Nanobody swaps against the Arf-GAP domain of Xenopus AGAP1

How can a binder cover a surface that mixes greasy helical side chains with charged and polar groups? Burying nonpolar surface is favorable, but taking water away from a charge is costly unless a partner replaces it. The target posing this problem is the Arf-GAP domain of Arf-GAP with GTPase, ANK repeat and PH domain-containing protein 1 (AGAP1) from Xenopus laevis.

The target sequence is: ALALQSIRNLPGNSHCVDCDAQSPDWASLNLGALMCIECSGIHRNLGTHLSRVRSLDLDDWPPELIKVMSAIGNELANSVWEGSSQGHVKPCSESPREEKERWIRAKYEQRLFLSPLPCRD

The starting binder, a 121-residue nanobody, is: QVQLVESGGGVVQPGRSLRLSCAASGFTGILASVGWYRQAPGKQRELVARIFTGTGSTNYADSVKGRFTISRDNSKNTMYLQMNSLKPEDTAVYYCAALTLDENGEFQQHWGQGTQVTVSS

The predicted pose of the binder on its target:
Amino acid sequence: ALALQSIRNLPGNSHCVDCDAQSPDWASLNLGALMCIECSGIHRNLGTHLSRVRSLDLDDWPPELIKVMSAIGNELANSVWEGSSQGHVKPCSESPREEKERWIRAKYEQRLFLSPLPCRD
Amino acid sequence: QVQLVESGGGVVQPGRSLRLSCAASGFTGILASVGWYRQAPGKQRELVARIFTGTGSTNYADSVKGRFTISRDNSKNTMYLQMNSLKPEDTAVYYCAALTLDENGEFQQHWGQGTQVTVSS
């Protein structure tokens, strides 16, 4: 309970990583990010090698998964995954599902918005 | 092979300062954050401070806010932790840490060997 609240309080975690909907209650374990229920459904369709979805409210959370989520968060995740929008417009909470899906697939399948340079040294 | 090498640890009296350094090399993928964790005897490793490399944002543990400052010298690929007003509670092994996003879209946490900081009268 207290540990899950600390995850919700991380920078950026008050809003869905993909559409800015308030109070996201779904997580992607490999992305270290929180998302709203509609975006979580789209993430499930990506496949588990791209996004491993888990509910903050409905699933059990062992300590090692809490540590993973605490290390990342939406602000850090988006500093990498949304490095440049490439002229695309990020959806909002009221956007149609089809717009959210196009954005999510461009972001994670096509990796269109990543920072362009790998780190060196 | 990512390498993180800490230096600057030591024994100091309460109220004094230390500056830790971390030299980094061998990164592949995208460098998402760099920072410092610490582990006191019998306790779990905890975040002290980190920089999000894409945005420059910083994140500090509440126990060190106002006393510690993280900084990065991009030209030397070196990260620093300035620790002012040290307290006995700051006694710990301090680890340089880096988080990268690999080619598979997975975050990878990298650790240095640690440097001991002891604050005692």
């Amino acid at each position: 309970a207290l540990a899950l609240q600390s995850i919700r309080n991380l920078p950026g975690n008050s809003h869905c990583v993909d559409c800015d909907a308030q109070s996201p209650d779904w997580a992607s374990l490999n992305l270290g990010a929180l998302m709203c229920i509609e975006c979580s459904g789209i993430h499930r369709n990506l496949g588990t090698h791209l996004s491993r979805v888990r509910s903050l409210d409905l699933d059990d959370w062992p300590p090692e998964l809490i540590k993973v989520m605490s290390a990342i968060g939406n602000e850090l995740a988006n500093s990498v995954w949304e490095g440049s929008s490439q002229g695309h417009v990020k959806p909002c909470s009221e956007s149609p599902r089809e717009e959210k899906e196009r954005w999510i697939r461009a972001k994670y399948e096509q990796r269109l918005f990543l920072s362009p340079l790998p780190c060196r040294d | 092979q990512v390498q993180l090498v800490e230096s600057g640890g030591g024994v100091v009296q309460p109220g004094r300062s230390l500056r830790l350094s971390c030299a980094a090399s061998g990164f592949t993928g995208i460098l998402a954050s760099v920072g410092w964790y610490r582990q006191a005897p019998g306790k779990q490793r905890e975040l002290v401070a980190r920089i999000f490399t894409g945005t420059g944002s910083t994140n500090y543990a509440d126990s060190v806010k106002g006393r510690f400052t993280i900084s990065r010298d991009n030209s030397k690929n070196t990260m620093y932790l300035q620790m002012n007003s040290l307290k006995p509670e700051d006694t710990a092994v301090y680890y340089c840490a880096a988080l990268t996003l690999d080619e598979n879209g997975e975050f990878q946490q990298h650790w240095g060997q640690g440097t001991q900081v002891t604050v005692s009268s």

Numbering runs sequentially along each chain and follows no antibody scheme; CDR1, CDR2 and CDR3 are the nanobody's binding loops. All structures and outcomes here come from computation, not experiment. Each design is built on and compared with the running best, initially the starting binder.

What does N104S/F107Y do in CDR3? The pair is predicted to be tolerated, leaving the running best unchanged. Binder Tyr107 keeps the phenylalanine's contacts with target Leu31 and Ile72, trades Leu76 for Asn30, and hydrogen-bonds to Trp81. The backbone of binder Ser104 bonds to target Arg111, which the asparagine only grazes. These polar gains may offset the lost nonpolar contact.

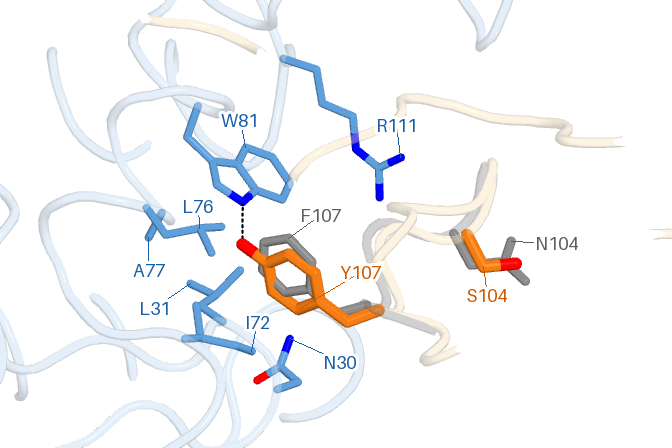
N104S/F107Y is shown near target Leu31, Trp81 and Arg111, with old side chains gray, new ones orange and target residues blue. Only one of the repeated predictions is pictured each time, with dashes for its possible hydrogen bonds; the discussion ignores those that don't recur across predictions.

How does G26N/A32L/E106Q fare across CDR1 and CDR3? It is predicted to be severely damaging, and no reliable binding arrangement emerges. In the running best, binder Gly26 skims target Asp121, binder Ala32 lies beside target Leu76 and Val80, and binder Glu106 forms a salt bridge with target Arg52. Glutamine removes that negative charge and leucine may crowd the helix, but the effects cannot be separated.

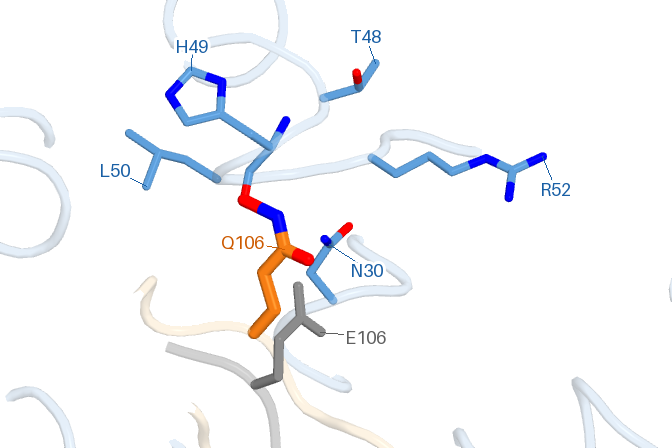
E106Q is shown with target Asn30, His49 and Arg52.

What follows from I30F/E103M/E106T in the same loops? This design is predicted to be strongly damaging. Binder Thr106 touches target Asn30 but forfeits the Arg52 salt bridge, a plausible cost. Binder Phe30 keeps target Val80 while exchanging Leu114 for Leu117 and Pro118, and binder Met103 preserves a backbone bond to target Arg111. Elsewhere, binder Arg45 approaches the similarly charged target Lys67.

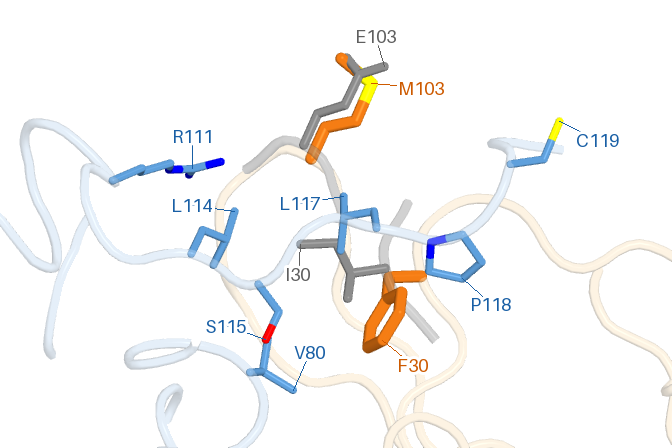
I30F/E103M is shown with target Val80, Arg111 and Leu114.

What about F27M/I30V/T55S, in CDR1 and CDR2? These swaps are predicted to be damaging. Binder Val30 leaves target Val80 and Leu114 for Pro116 and Pro118, binder Ser55 loosens the threonine's contact with target Ser79, and binder position 27 stays marginal. Binder Glu103 also loses its backbone bond to target Arg111. The shorter side chains may fit this surface less snugly.

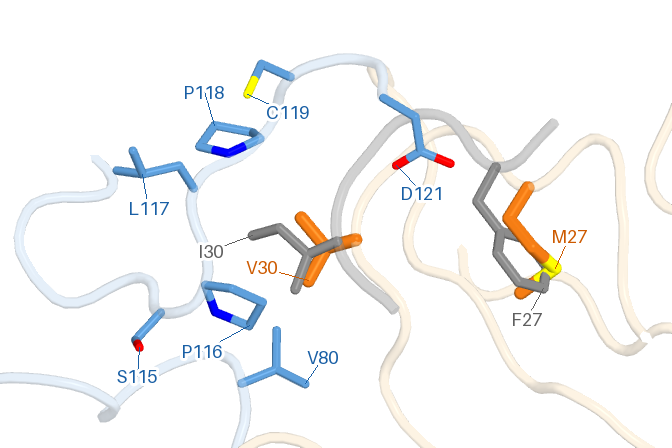
F27M/I30V is shown with target Val80, Pro116, Pro118 and Asp121.

How do those loops respond to F27R/R50V? The change is predicted to be severely damaging, with no dependable model of the complex. Binder Phe27 originally only brushes the end of the target chain, whereas binder Arg50 hydrogen-bonds to the backbone of target Ala71. A valine side chain cannot make that bond, so R50V is the likelier cause, though it is not isolated.

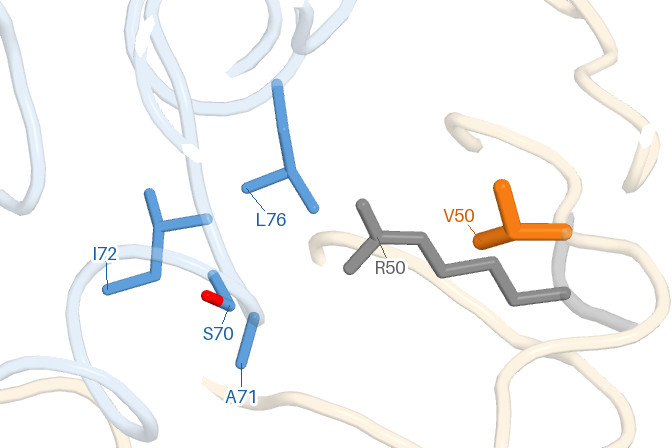
R50V is shown with target Ala71, Ile72 and Leu76.

Where does F27S/I30M leave CDR1? The result is predicted to be damaging. Binder Ser27 gains a hydrogen bond to the backbone of target Asp121, while binder Met30 keeps target Leu114 and reaches Leu117 and Arg120 but releases Val80. Binder Thr55 also leaves target Ser79. The new contacts along the target's tail apparently do not repay these losses on the helix.

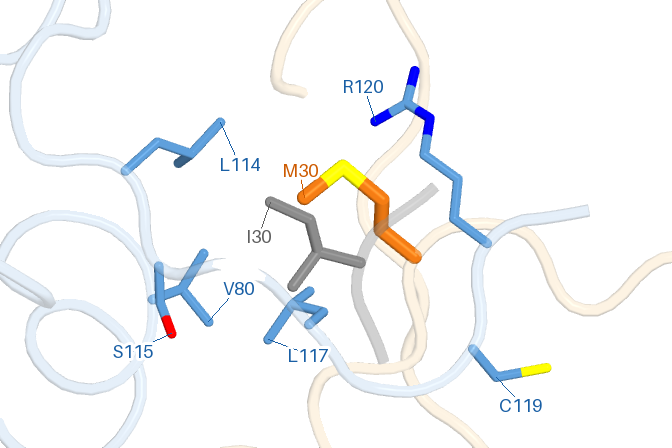
I30M is shown with target Val80, Leu114, Leu117 and Arg120.

What is the effect of G54I/L99I/E103A in CDR2 and CDR3? The combination is predicted to be advantageous and becomes the running best. Binder Ile54 reaches target Val80 and Ser115, where glycine only grazes Ser79. Binder Ile99 adds target Ala71 to the leucine's Leu76 contact. Binder Ala103 still bonds to target Arg111, since a backbone bond needs no glutamate. Meanwhile, binder Phe107 trades target Leu76 for Ala77 and Val80, and binder Arg50 loses its bond to target Ala71. Broader nonpolar packing may explain the gain, but no single swap can claim it.

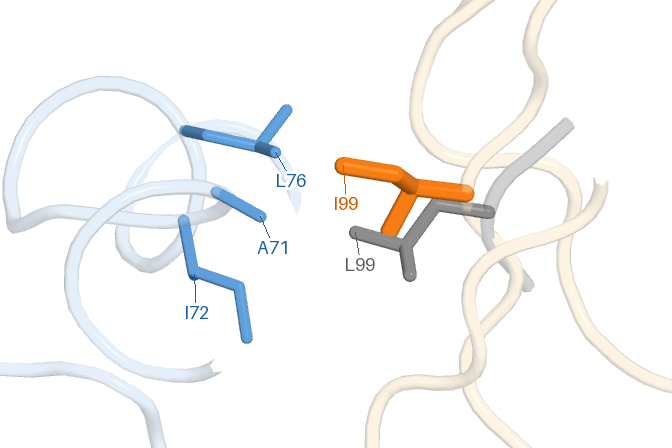
L99I is shown with target Ala71, Ile72 and Leu76.

How does A32I/Q109W, in CDR1 and CDR3, compare? It is predicted to be highly damaging, and the binder cannot be placed with confidence. Beforehand, binder Ala32 sits near target Leu76 and Val80, and binder Gln109 rests on target Ala71. Both swaps add bulk beside helical residues, so crowding is a reasonable guess.

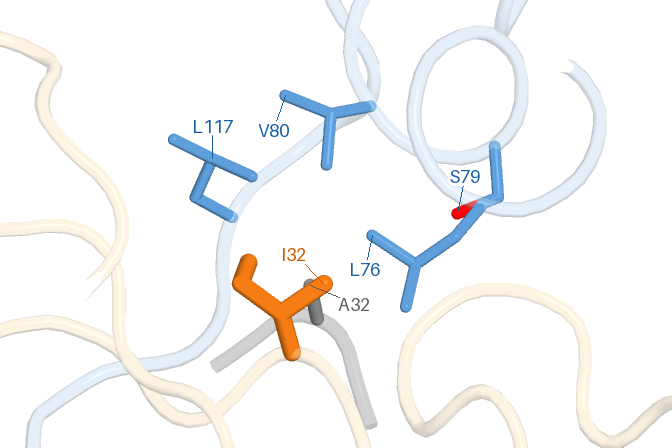
A32I is shown with target Leu76, Ser79 and Val80.

What happens with I30Q/I54H/F107W, a swap in each loop? The design is predicted to be tolerated and is not carried forward. Binder Gln30 gives up target Val80 and Leu114, keeping Leu117 and adding Cys119. Binder His54 replaces the isoleucine's contacts with packing against target Ser79 and Leu117 and hydrogen bonding to Ser79. Binder Trp107 retains most of the ring's contacts and bonds to the backbone of target Leu31. The new bonds may compensate for packing lost at binder positions 30, 55 and 99.

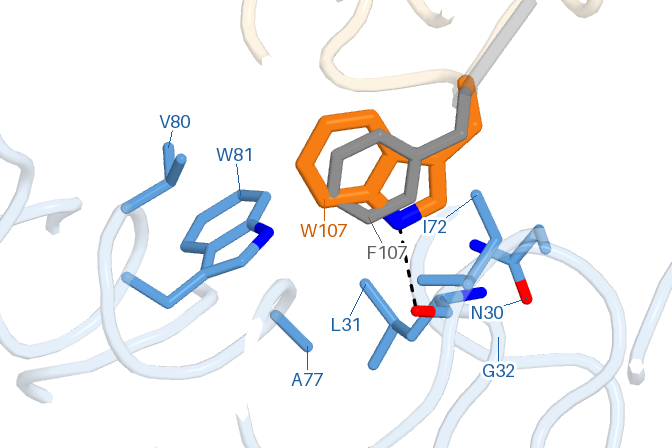
F107W is shown with target Leu31, Ile72, Ala77 and Val80.

What does A32G/N104A/Q109L bring to CDR1 and CDR3? It is predicted to be slightly advantageous, and all three swaps pass into the running best. Binder Gly32 and Ala104 hardly engage the target, like their predecessors. Binder Leu109 rests on target Ala71 as glutamine does, and binder Arg50 regains its bond to that residue's backbone. Leucine may suit the alanine's methyl group better, though the contacts explain little.

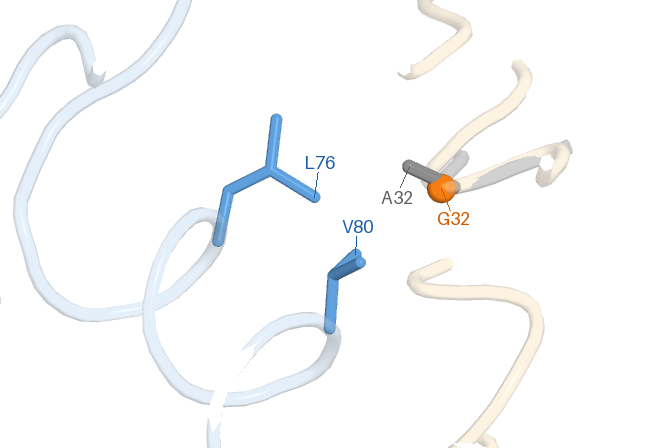
A32G is shown with target Leu76 and Val80.

How does CDR3 take A103D/F107Y? The pair is predicted to be strongly damaging. Binder Asp103 keeps the backbone bond to target Arg111. Binder Tyr107 hydrogen-bonds to target Leu31 and Trp81 but shifts from Ala77 and Val80 toward Asn30 and Leu76. Binder Ile30, Ile54 and Thr55 each lose packing too, suggesting a less favorable seating. Tyrosine is tolerated alongside N104S in the starting binder, so the aspartate or the changed background may matter.

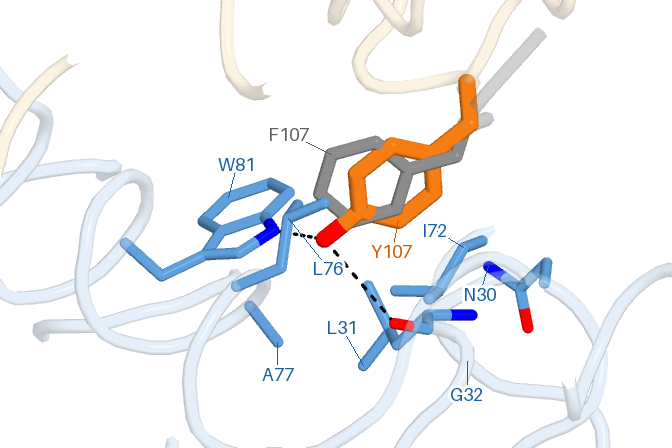
F107Y is shown with target Asn30, Leu31, Leu76 and Trp81.

And E106W/F107Y, in the same loop? This too is predicted to be strongly damaging. Binder Trp106 lies against target Leu29, Asn30 and Arg52 but cannot reproduce the glutamate's salt bridge. Binder Tyr107 gains a backbone bond to target Asn30 while losing Val80 and Trp81, and binder Leu101 also leaves target Val80. The missing charge pair and thinner helix packing probably both contribute.

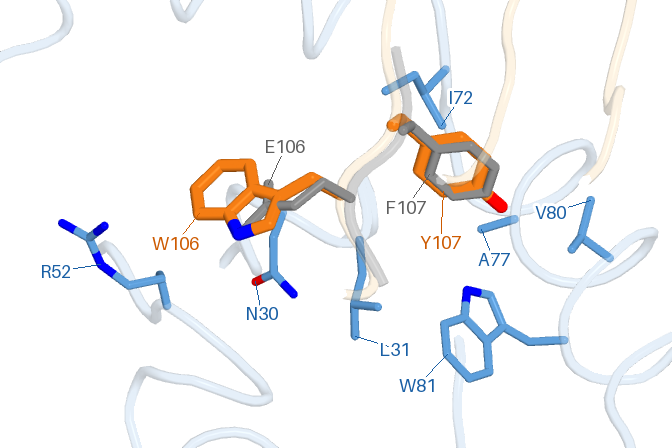
E106W/F107Y is shown with target Asn30, Arg52, Val80 and Trp81.

What comes of R50W/N59E in CDR2? These swaps are predicted to be severely damaging, leaving no trustworthy bound structure. Tryptophan replaces the binder arginine that bonds to the backbone of target Ala71. Binder Asn59 lies near target Glu75, so a glutamate there could be repelled. Either swap might be responsible.

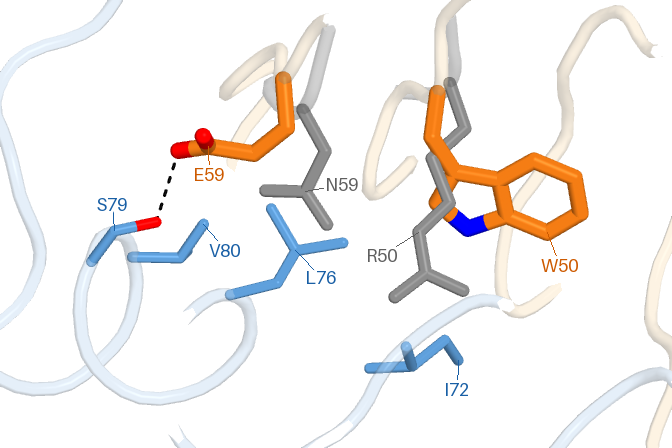
R50W/N59E is shown with target Ile72, Leu76 and Val80, the old binder overlaid on the new pose.

How does F52L/I54G play out in that loop? It is predicted to be advantageous and becomes the running best. Binder Leu52 keeps the phenylalanine's contacts with target Glu75 and Leu76 and adds Ser79. Binder position 54 returns to glycine, giving up target Val80 and Ser115. Binder Arg50 and Phe107 now both meet target Leu76, although the arginine loses its bond to target Ala71. A slimmer CDR2 may settle more closely against the helix, but the swaps are only assessed together.

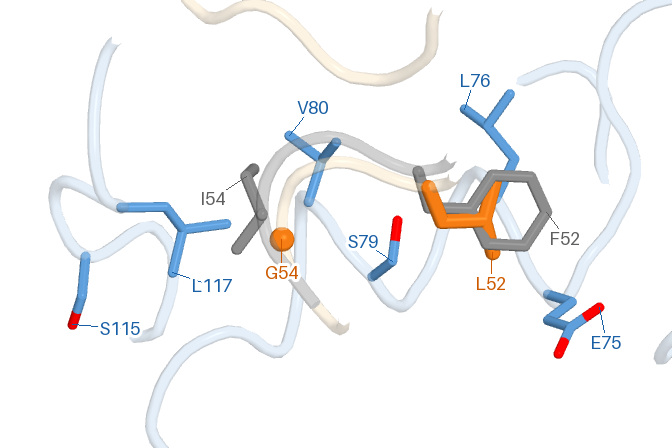
F52L/I54G is shown with target Glu75, Leu76, Ser79 and Val80.

This design is the overall best, carrying A32G/F52L/L99I/E103A/N104A/Q109L. Relative to the start, the set is predicted to be highly advantageous, and its interface is modelled with confidence.

Its sequence is: QVQLVESGGGVVQPGRSLRLSCAASGFTGILGSVGWYRQAPGKQRELVARILTGTGSTNYADSVKGRFTISRDNSKNTMYLQMNSLKPEDTAVYYCAAITLDAAGEFQLHWGQGTQVTVSS

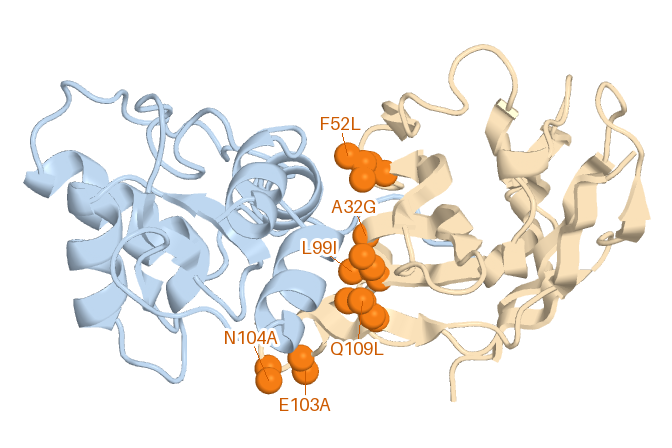
The whole final complex is shown with the target pale blue, the binder pale orange and side chains that differ from the start as orange spheres.

What, then, does this target want? The predictions favor nonpolar cover for target Leu31, Ala71, Ile72, Leu76, Val80 and Trp81. On the binder, Phe107 supplies a central aromatic ring, supported by aliphatic Ile30, Leu52, Ile99, Leu101 and Leu109. Around that core, they favor binder Glu106 paired with target Arg52, and binder Arg50 bonding to the target's helical backbone, at Ile72 in the final model. Binder positions 103 and 104 engage target Arg111 through their backbones, so alanine suffices.

Because every design combines swaps, the cautions are inferences. The predictions favor keeping binder position 32 small, and disfavor removing the acid at 106, replacing the arginine at 50, or placing a negative charge at 59. Other residues at binder positions 30 and 107 appear only in designs that at best break even, and extra hydrogen bonds alone do not assure stronger predicted binding.